# Mutating a nanobody against a Wolfebacteria oxidase-domain protein

The starting design is a 116-residue nanobody, modelled with all three CDR loops against its target, a pyridoxamine 5'-phosphate oxidase N-terminal domain-containing protein from Candidatus Wolfebacteria. Nobody has measured binding: every structure and outcome here is a computed prediction.

Starting design: QVQLVESGGGLVQPGGRLRLSCAASGFPFRLYDMQWYRQSPGTERELVAAIGALVPFTDYGDSVKGRFTISRDNAKTTVYLEMNSLKPEDTATYYCSASREDVEYWGRGTQVTVSS

Target: MNLTEKQKELLNRRKVVALATASKDADPQVTFVEINLVEDDDLVFTDNQMTTARNNILENGKVVLMAFEQDYGYCLKLFGTAQYHTGGERFEYVKHLADNEGFSPRAAVVITIEHVIEFS

Backbone model:
């Protein structure tokens, strides 16, 4: 599912977003992630130090992301499937990001966007 | 190597003010909720103030509300506690903490003494 230009603009501006994951037993987890790349139908963030969210993603990949303007006047929920990449092009991309300098990236997490809900 | 280093503590008279700083390194600071806790000898550690990672959600302990202000500077990877109208009961060791998911980091603390 392709993101609109308005949706991509929010994600590029509001880089720190909420990530919801769950275990196979429906134990939920919410954490913050920083989006490193926004494409038409996916987005990428880095796993440097994730714990429960990483385990959930490795188990089932189902995720929701939530982004919003600081004044809450525009909000975005992104439903998708996460893939955990420890090699390949997406991993090489996050490894060499200036934002990851001083950290040891373990993976690139790639979210394929399946459904979008917007509020304004 | 994760570090949280508190500073700005000291001795102050009742009614005075102090500003605590907590310099953070070794983790992606902007993704972590930050807190100040305090503890006096013989008491349990109590939450003083908290500030969220995503939006400026703040929370305060009842005894400091209106007197203390927490803030953060993501560019300097530092969290602050402005302490006004200090009282003898504010005397404690103040600890900075950072939390995300199941991870929690703690500083070594800085002493604040309000002499009556």
């Amino acid at each position: 599912m392709n993101l609109t230009e308005k949706q991509k603009e929010l994600l590029n501006r509001r880089k720190v977003v909420a990530l919801a994951t769950a275990s196979k037993d429906a134990d939920p987890q919410v954490t913050f992630v920083e989006i490193n790349l926004v494409e038409d139908d996916d987005l990428v963030f880095t796993d440097n130090q994730m714990t429960t969210a990483r385990n959930n993603i490795l188990e089932n990949g189902k995720v929701v992301l939530m982004a919003f303007e600081q004044d809450y006047g525009y909000c975005l929920k992104l439903f998708g499937t996460a893939q955990y990449h420890t090699g390949g092009e997406r991993f090489e991309y996050v490894k060499h990001l200036a934002d990851n300098e001083g950290f040891s990236p373990r993976a690139a997490v790639v979210i394929t966007i399946e459904h979008v809900i917007e509020f304004s | 190597q994760v570090q949280l280093v508190e500073s700005g503590g000291g001795l102050v008279q009742p009614g005075g003010r102090l500003r605590l700083s907590c310099a953070a390194s070794g983790f992606p600071f902007r993704l972590y909720d930050m807190q100040w806790y305090r503890q006096s000898p013989g008491t349990e550690r109590e939450l003083v103030a908290a500030i969220g990672a995503l939006v400026p959600f703040t929370d305060y302990g009842d005894s400091v509300k209106g007197r203390f202000t927490i803030s953060r500077d993501n560019a300097k990877t530092t969290v602050y506690l402005e302490m006004n109208s200090l009282k003898p009961e504010d005397t404690a060791t103040y600890y900075c903490s950072a939390s995300r998911e199941d991870v929690e980091y703690w500083g070594r603390g800085t002493q604040v003494t309000v002499s009556s």

Numbering is sequential along each chain rather than by an antibody scheme. Binder Leu31 (CDR1) and Ala53, Leu54 and Val55 (CDR2) cover a hydrophobic patch around target strand residues Val16, Phe32 and Phe68. Elsewhere in CDR1, Pro28 meets target Phe103, Arg30 forms a salt bridge with target Glu34, and Tyr32 hydrogen-bonds to target Gln49. In CDR3, Arg100, Glu101 and Asp102 make hydrogen bonds along target Thr31–Phe32 and Thr51–Ala53.

## Round 1

Binder Asp33 goes to Leu, Phe57 to Pro and Tyr105 to Gln. The originals only graze target Phe32, Tyr72 and Gln49, respectively. The variant ranks about the same, so the start remains the working design. None of the replacements holds a lasting contact, suggesting that these positions are peripheral.

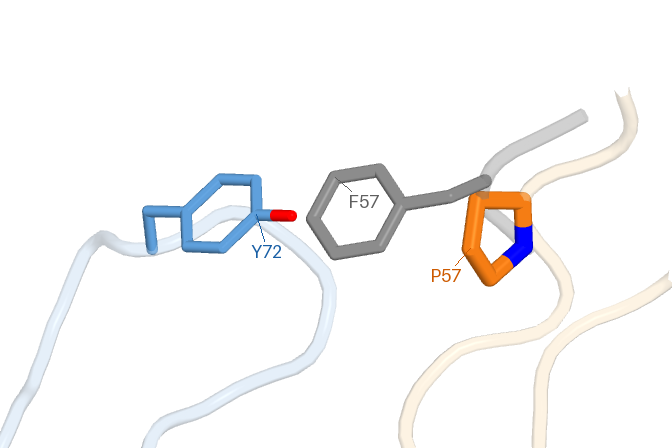
Binder Phe57 to Pro beside target Tyr72, with the old side chain gray, the new one orange and the target blue. Here and below, any dashes link polar atoms that lie close in one sampled model; the discussion ignores those that don't recur across predictions.

## Round 2

The mutation is Leu31 to Arg in CDR1, where leucine rests against target Val16, Phe32, Val33 and Glu34. It is predicted to destabilize the complex and is dropped. The binder's placement becomes uncertain, perhaps because a charge is costly to bury on this largely nonpolar surface.

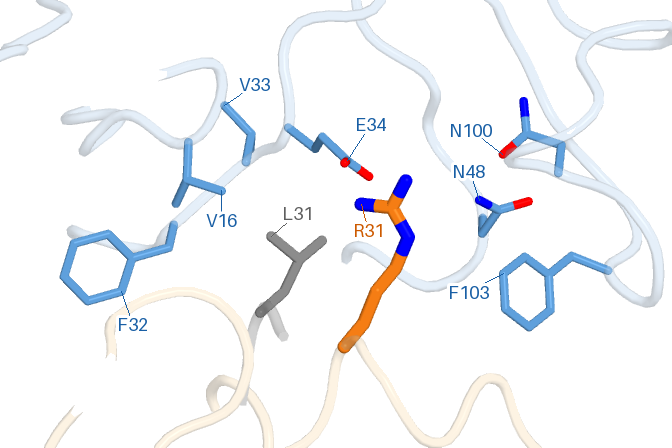
Binder Leu31 to Arg near target Val16, Phe32, Val33 and Glu34.

## Round 3

In CDR2, Ala53 to Pro replaces a small residue lying against target Phe32. The modelled interaction gets stronger, and this becomes the working design. Proline touches the same ring, so the gain may come from a stiffer loop or a little more nonpolar surface.

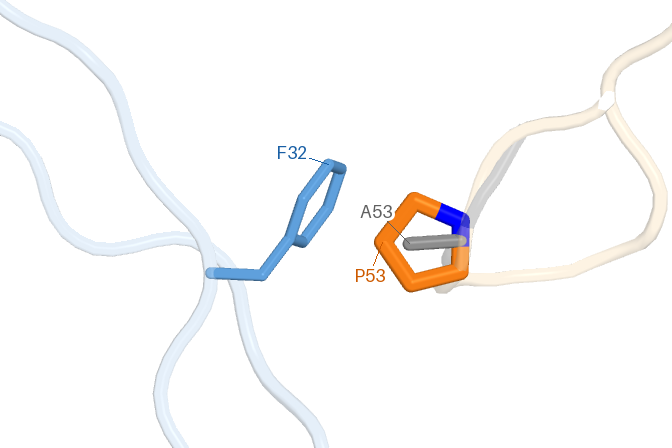
Binder Ala53 to Pro beside target Phe32.

## Round 4

Arg100 to Pro changes a CDR3 residue that hydrogen-bonds to target Thr31 and the backbone of target Phe32. The variant ranks far worse and is discarded. No reliable pose emerges. Proline lacks arginine's hydrogen-bond donors and may also bend the loop out of shape.

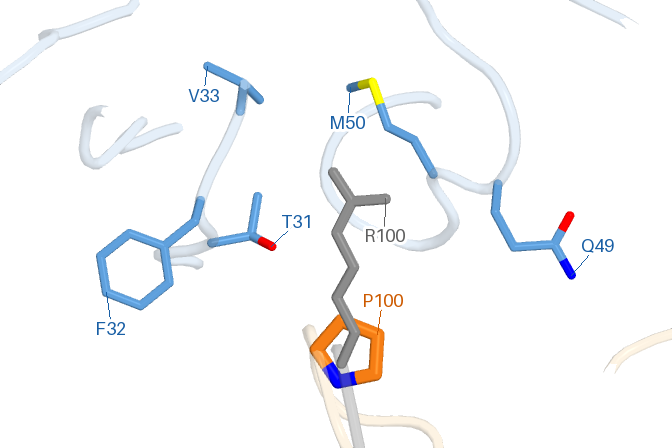
Binder Arg100 to Pro near target Thr31, Phe32 and Gln49.

## Round 5

Binder Tyr32 goes to His, Leu54 to Tyr and Arg100 to Leu. Tyr32 bonds to target Gln49, Leu54 nestles among target Val16, Val17, Phe32 and Phe68, and Arg100 bonds to target Thr31 and Phe32. The combination is far inferior by the score and is not kept. Its pose is unresolved. Losing arginine's bonds would fit round 4, though the other mutations may contribute.

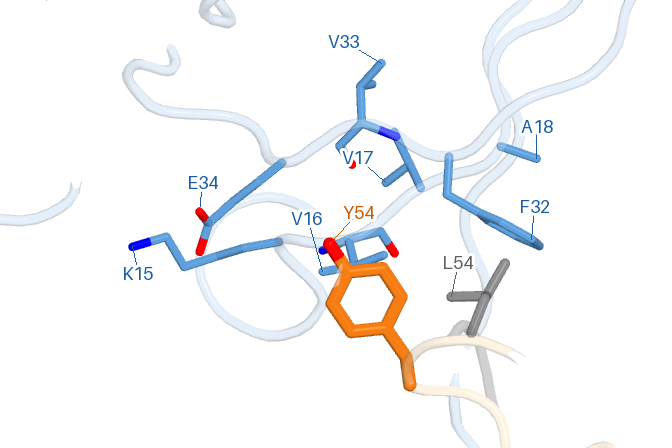
Binder Leu54 to Tyr, overlaid on the earlier pose, near target Val16, Val17 and Phe32.

## Round 6

The binder takes Tyr32 to Pro, Leu54 to Glu and Asp102 to Ile. The tyrosine bonds to target Gln49, the leucine covers the hydrophobic patch, and the aspartate bonds to target Thr51 and Thr52. Together the mutations are expected to hurt badly, and they are dropped. The binder cannot be placed with confidence. A charge on the nonpolar patch, a hydrocarbon beside threonine hydroxyls and a kinked CDR1 are all plausible causes.

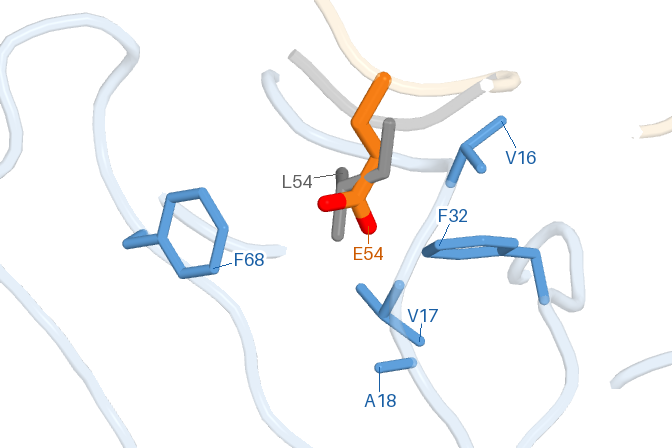
Binder Leu54 to Glu, overlaid on the earlier pose, near target Val16, Phe32 and Phe68.

## Round 7

Binder Leu31 goes to Arg, Pro53 to Gly and Val103 to Lys. The first two sit on the patch around target Phe32, while the valine brushes target Thr51. The modelled interaction gets much weaker, so the working design stands. The new contacts are uncertain. The loss looks larger than with Arg31 alone, possibly because glycine loosens CDR2, although the lysine could also matter.

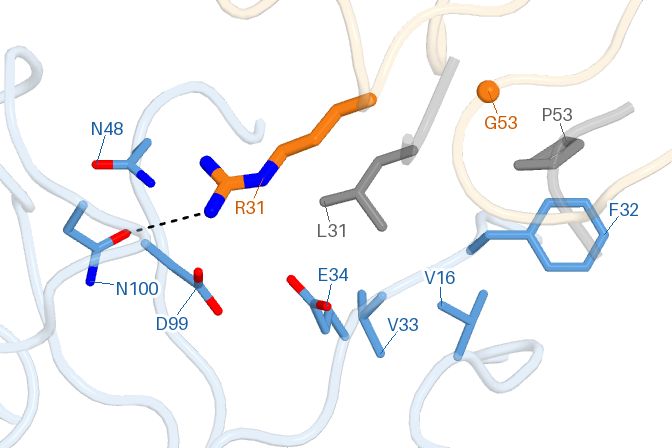
Binder Leu31 to Arg and Pro53 to Gly near target Val16, Phe32 and Glu34.

## Round 8

Gly26 to Gln adds a side chain where CDR1 skims target Gln49 and Phe103. The ranking hardly moves, and glycine stays. Glutamine makes the same faint contacts, probably lying too far out to matter.

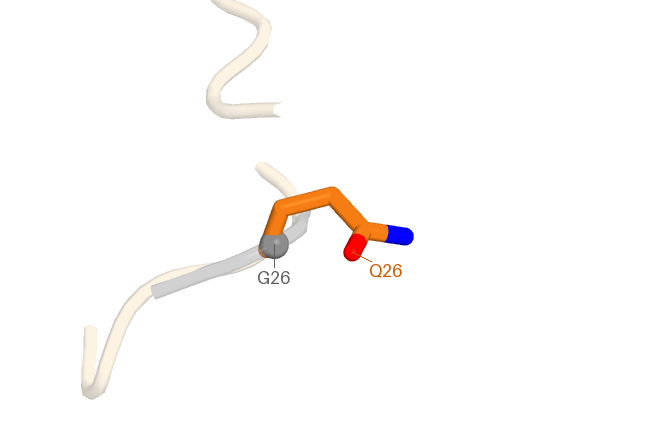
Binder Gly26 to Gln, with no target residue close enough to draw.

## Round 9

Binder Arg30 goes to Tyr, Pro56 to Trp and Glu101 to Val. Arg30 pairs with target Glu34, and Pro56 has no regular partner. Glu101 fits against target Gln29, Thr31 and Met50 and hydrogen-bonds to the backbone of target Thr51, Thr52 and Ala53. The set is predicted to destabilize the complex greatly and is rejected. It yields no dependable pose. Losing Glu101 is a likely cause, since a carboxylate suits the exposed backbone NH groups at the start of a helix, but that mutation is not tested alone.

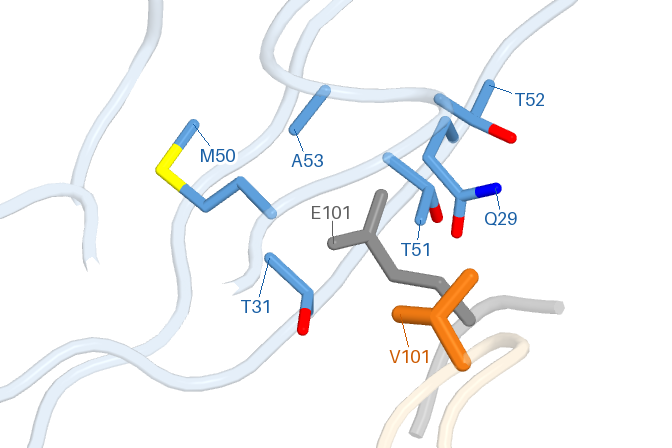
Binder Glu101 to Val near target Gln29, Thr31 and Met50 through Ala53.

## Round 10

Phe57 to Leu removes a CDR2 ring in glancing contact with target Phe68 and Tyr72. The result is level by the score and is not adopted. Leucine only brushes target Tyr72, so the ring apparently contributes little.

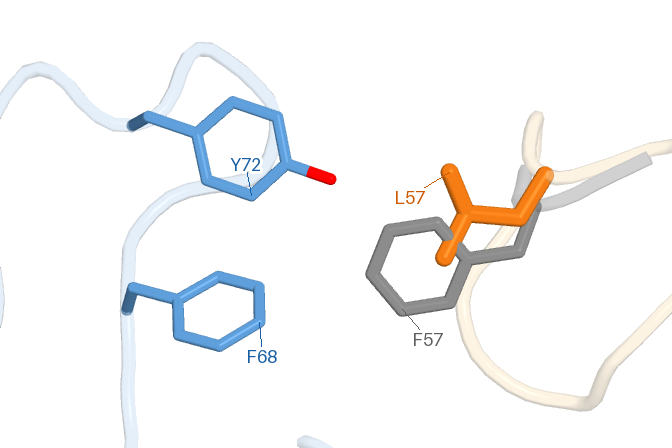
Binder Phe57 to Leu beside target Phe68 and Tyr72.

## Round 11

In CDR3, Tyr105 to Met alters a residue that just reaches target Gln49. The mutation is expected to be neutral, and tyrosine stays. Methionine finds no consistent partner, as fits a position at the rim.

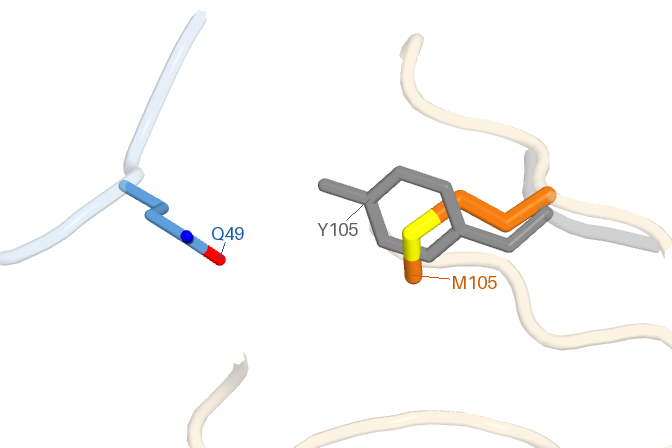
Binder Tyr105 to Met near target Gln49.

## Round 12

Binder Phe57 to Trp enlarges the ring that skirts target Phe68 and Tyr72. The modelled interaction is essentially unchanged, and the mutation is set aside. Tryptophan settles on no target residue, and binder Arg30 loses its packing against target Glu34. Extra bulk here seems to have nothing to fill.

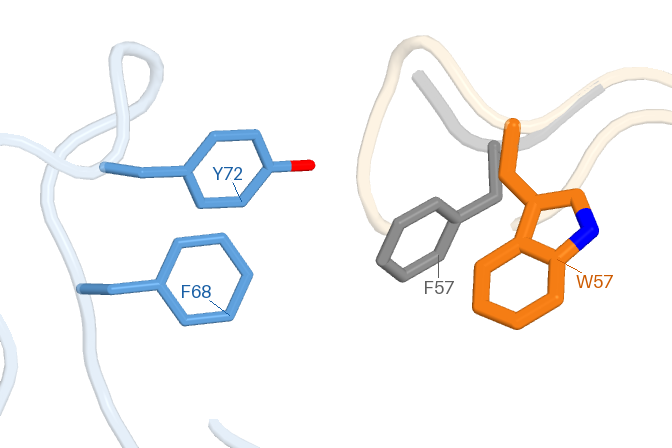
Binder Phe57 to Trp beside target Phe68 and Tyr72.

## Round 13

Pro28 to Ile changes the CDR1 residue resting on target Phe103. It is predicted to stabilize the complex and joins the working design. Isoleucine keeps that contact, reaches target loop residues Asn48 and Gln49, and bonds to the latter through its own backbone. Replacing proline frees a backbone NH, which may explain the gain. Binder Arg30 also gains a bond to the backbone of target Asp99, and the backbone of binder Val55 bonds to target Arg14, while binder Tyr32 loses its bond to target Gln49.

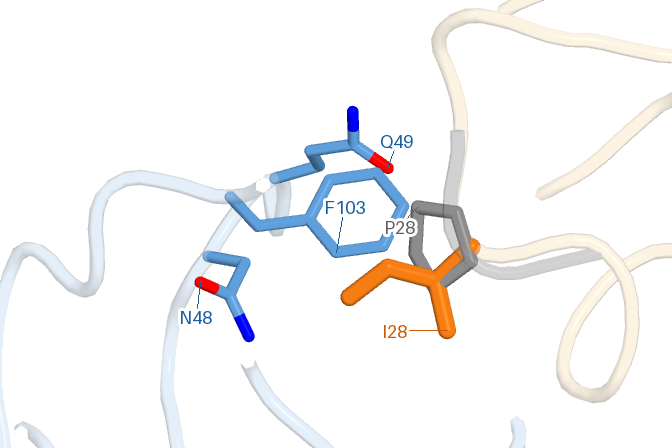
Binder Pro28 to Ile near target Asn48, Gln49 and Phe103.

## Round 14

CDR1 takes Ile28 to Lys, Arg30 to Ser and Tyr32 to Phe. The isoleucine contacts target Asn48, Gln49 and Phe103, the arginine engages target Glu34 and Asp99, and the tyrosine grazes target Gln49. The variant ranks on a par with the working design and is not kept.

Lys28 retains the backbone bond and the contact with target Phe103, adding bonds to target Asn100 and the Asp99 backbone. Binder Phe32 still only grazes target Gln49, and Ser30 loses touch with the target. The lysine's gains may offset the arginine's loss.

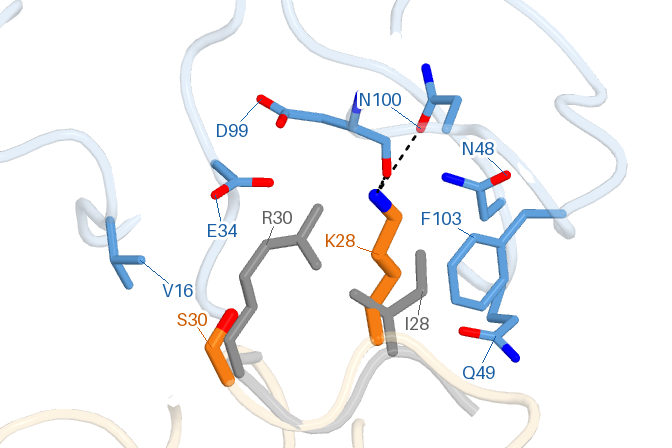
Binder Ile28 to Lys and Arg30 to Ser near target Glu34, Gln49, Asp99, Asn100 and Phe103.

## Round 15

Binder Ile28 goes to Lys, Tyr32 to Phe and Val103 to Ile. Ile28 lies against target Asn48, Gln49 and Phe103, while the other two lightly touch target Gln49 and Thr51, respectively. This variant is superior by the score, and all three mutations carry forward.

Lys28 bonds as in round 14 and rests against target Asn48 and Phe103. Binder Phe32 now presses on target Gln49, and Ile103 on target Gln49 and Thr51. Binder Asp102 gains a backbone bond to target Thr51, while binder Arg30 and Val55 lose the bonds acquired in round 13. The difference from round 14 points to the larger Ile103, the retained Arg30 salt bridge, or both.

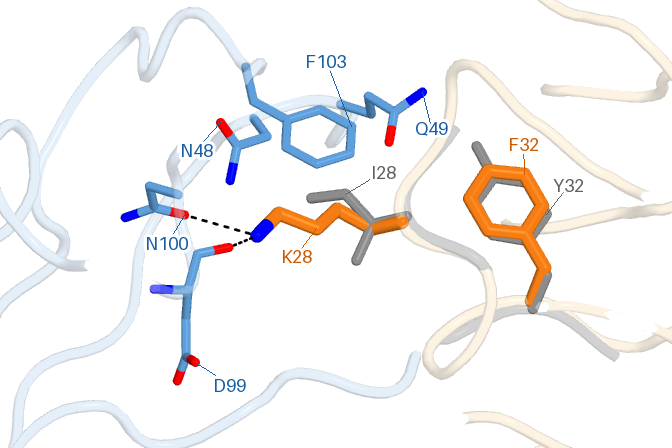
Binder Ile28 to Lys and Tyr32 to Phe near target Asn48, Gln49, Asp99, Asn100 and Phe103.

## Round 16

The binder takes Phe27 to Ile, Leu31 to Tyr and Leu54 to Met. Phe27 skims target Gln49 and Phe103, and both leucines cover target Val16 and Phe32. The set ranks far worse and is dropped. Ile27 and Met54 keep their predecessors' contacts, but Tyr31 holds only target Val33 and Glu34. Its ring may fit the patch poorly and shift the loops, as binder Phe32 also loses its packing and Asp102 a bond to target Thr51. No mutation is isolated, however.

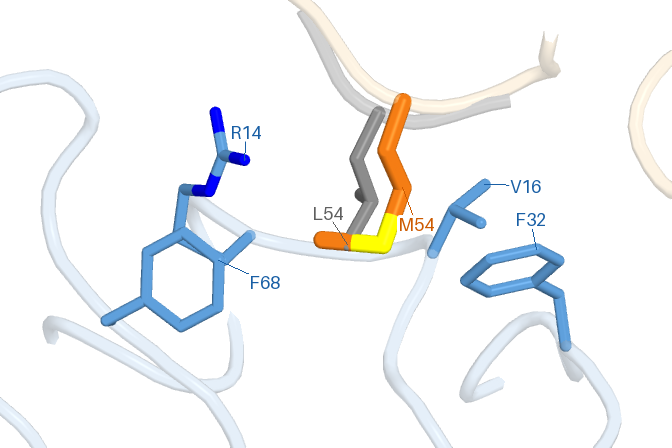
Binder Leu54 to Met near target Arg14, Val16, Phe32 and Phe68.

## Round 17

Leu54 to Val shortens the CDR2 side chain lying on target Val16, Phe32 and Phe68. Predicted stability is about the same, and leucine stays. Valine keeps target Val16 and Phe32, suggesting that reaching Phe68 is dispensable.

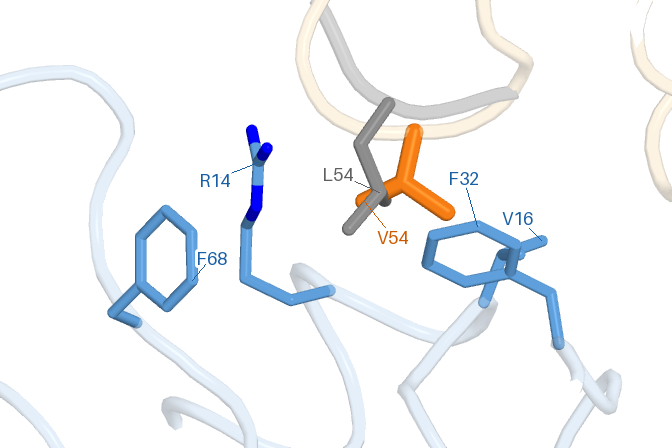
Binder Leu54 to Val near target Arg14, Val16, Phe32 and Phe68.

## Round 18

Asp102 to Glu lengthens the CDR3 acid that bonds to target Thr51 and Thr52. It is expected neither to help nor to hurt, so aspartate remains. Glutamate bonds to both threonines too, implying that the carboxylate matters more than its reach.

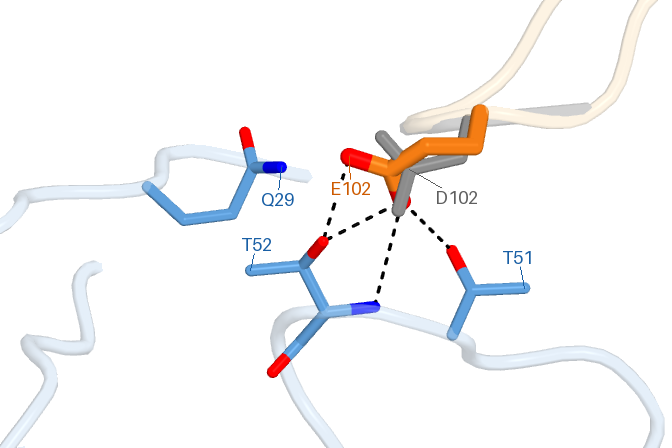
Binder Asp102 to Glu near target Gln29, Thr51 and Thr52.

## Round 19

Binder Gly26 goes to Asp, Leu31 to Phe and Pro56 to Arg. The glycine brushes target Gln49 and Phe103, the leucine covers target Val16 and Phe32 through Glu34, and the proline grazes target Gln70 and Tyr72. The modelled interaction gets far weaker, and the set is discarded. Asp26 stays marginal, and Arg56 bonds to the backbone of target Gln70. Phe31 misses target Phe32, while binder Leu54 loses target Val16 and Lys28 loses target Asn48. As in round 16, an aromatic ring at position 31 is the suspected cause.

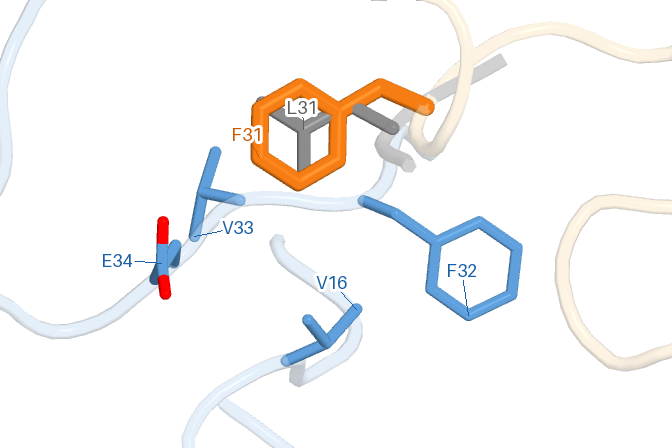
Binder Leu31 to Phe near target Val16, Phe32, Val33 and Glu34.

## The resulting design

The best design comes from round 15 and carries Pro28 to Lys, Tyr32 to Phe, Ala53 to Pro and Val103 to Ile. It ranks far better than the start, and its interface is predicted with moderate confidence.

Final design: QVQLVESGGGLVQPGGRLRLSCAASGFKFRLFDMQWYRQSPGTERELVAAIGPLVPFTDYGDSVKGRFTISRDNAKTTVYLEMNSLKPEDTATYYCSASREDIEYWGRGTQVTVSS

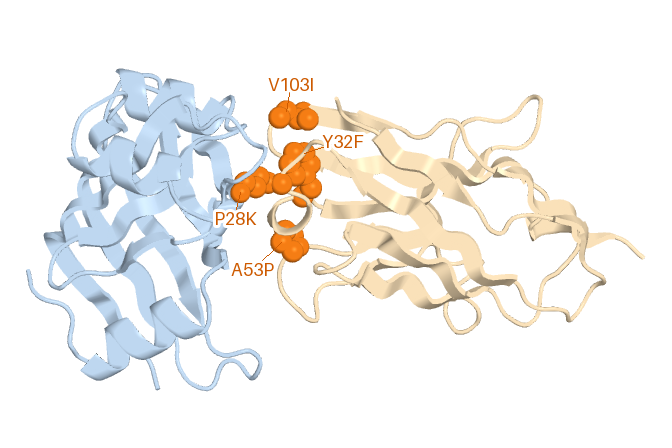
The whole final complex, with the target pale blue, the binder pale orange and side chains that differ from the start as orange spheres.

## What this target wants

On the patch around target Val16 and Phe32, the predictions favor aliphatic binder residues: leucine at 31, proline at 53, and leucine or valine at 54. Along target Thr31 and Thr51–Ala53, they favor hydrogen bonding from binder Arg100, Glu101 and either acid at 102. Near target Gln49, they favor isoleucine or lysine at binder position 28, both of which make a backbone bond. The lysine does best alongside binder Arg30, Phe32 and Ile103.

The predictions disfavor arginine at binder position 31 and proline at 100. Less directly, combined mutations argue against aromatics at 31, tyrosine or glutamate at 54, and hydrophobic replacements at 100 through 102. The substitutions tried at rim positions 26, 33, 57 and 105 bring no predicted gain.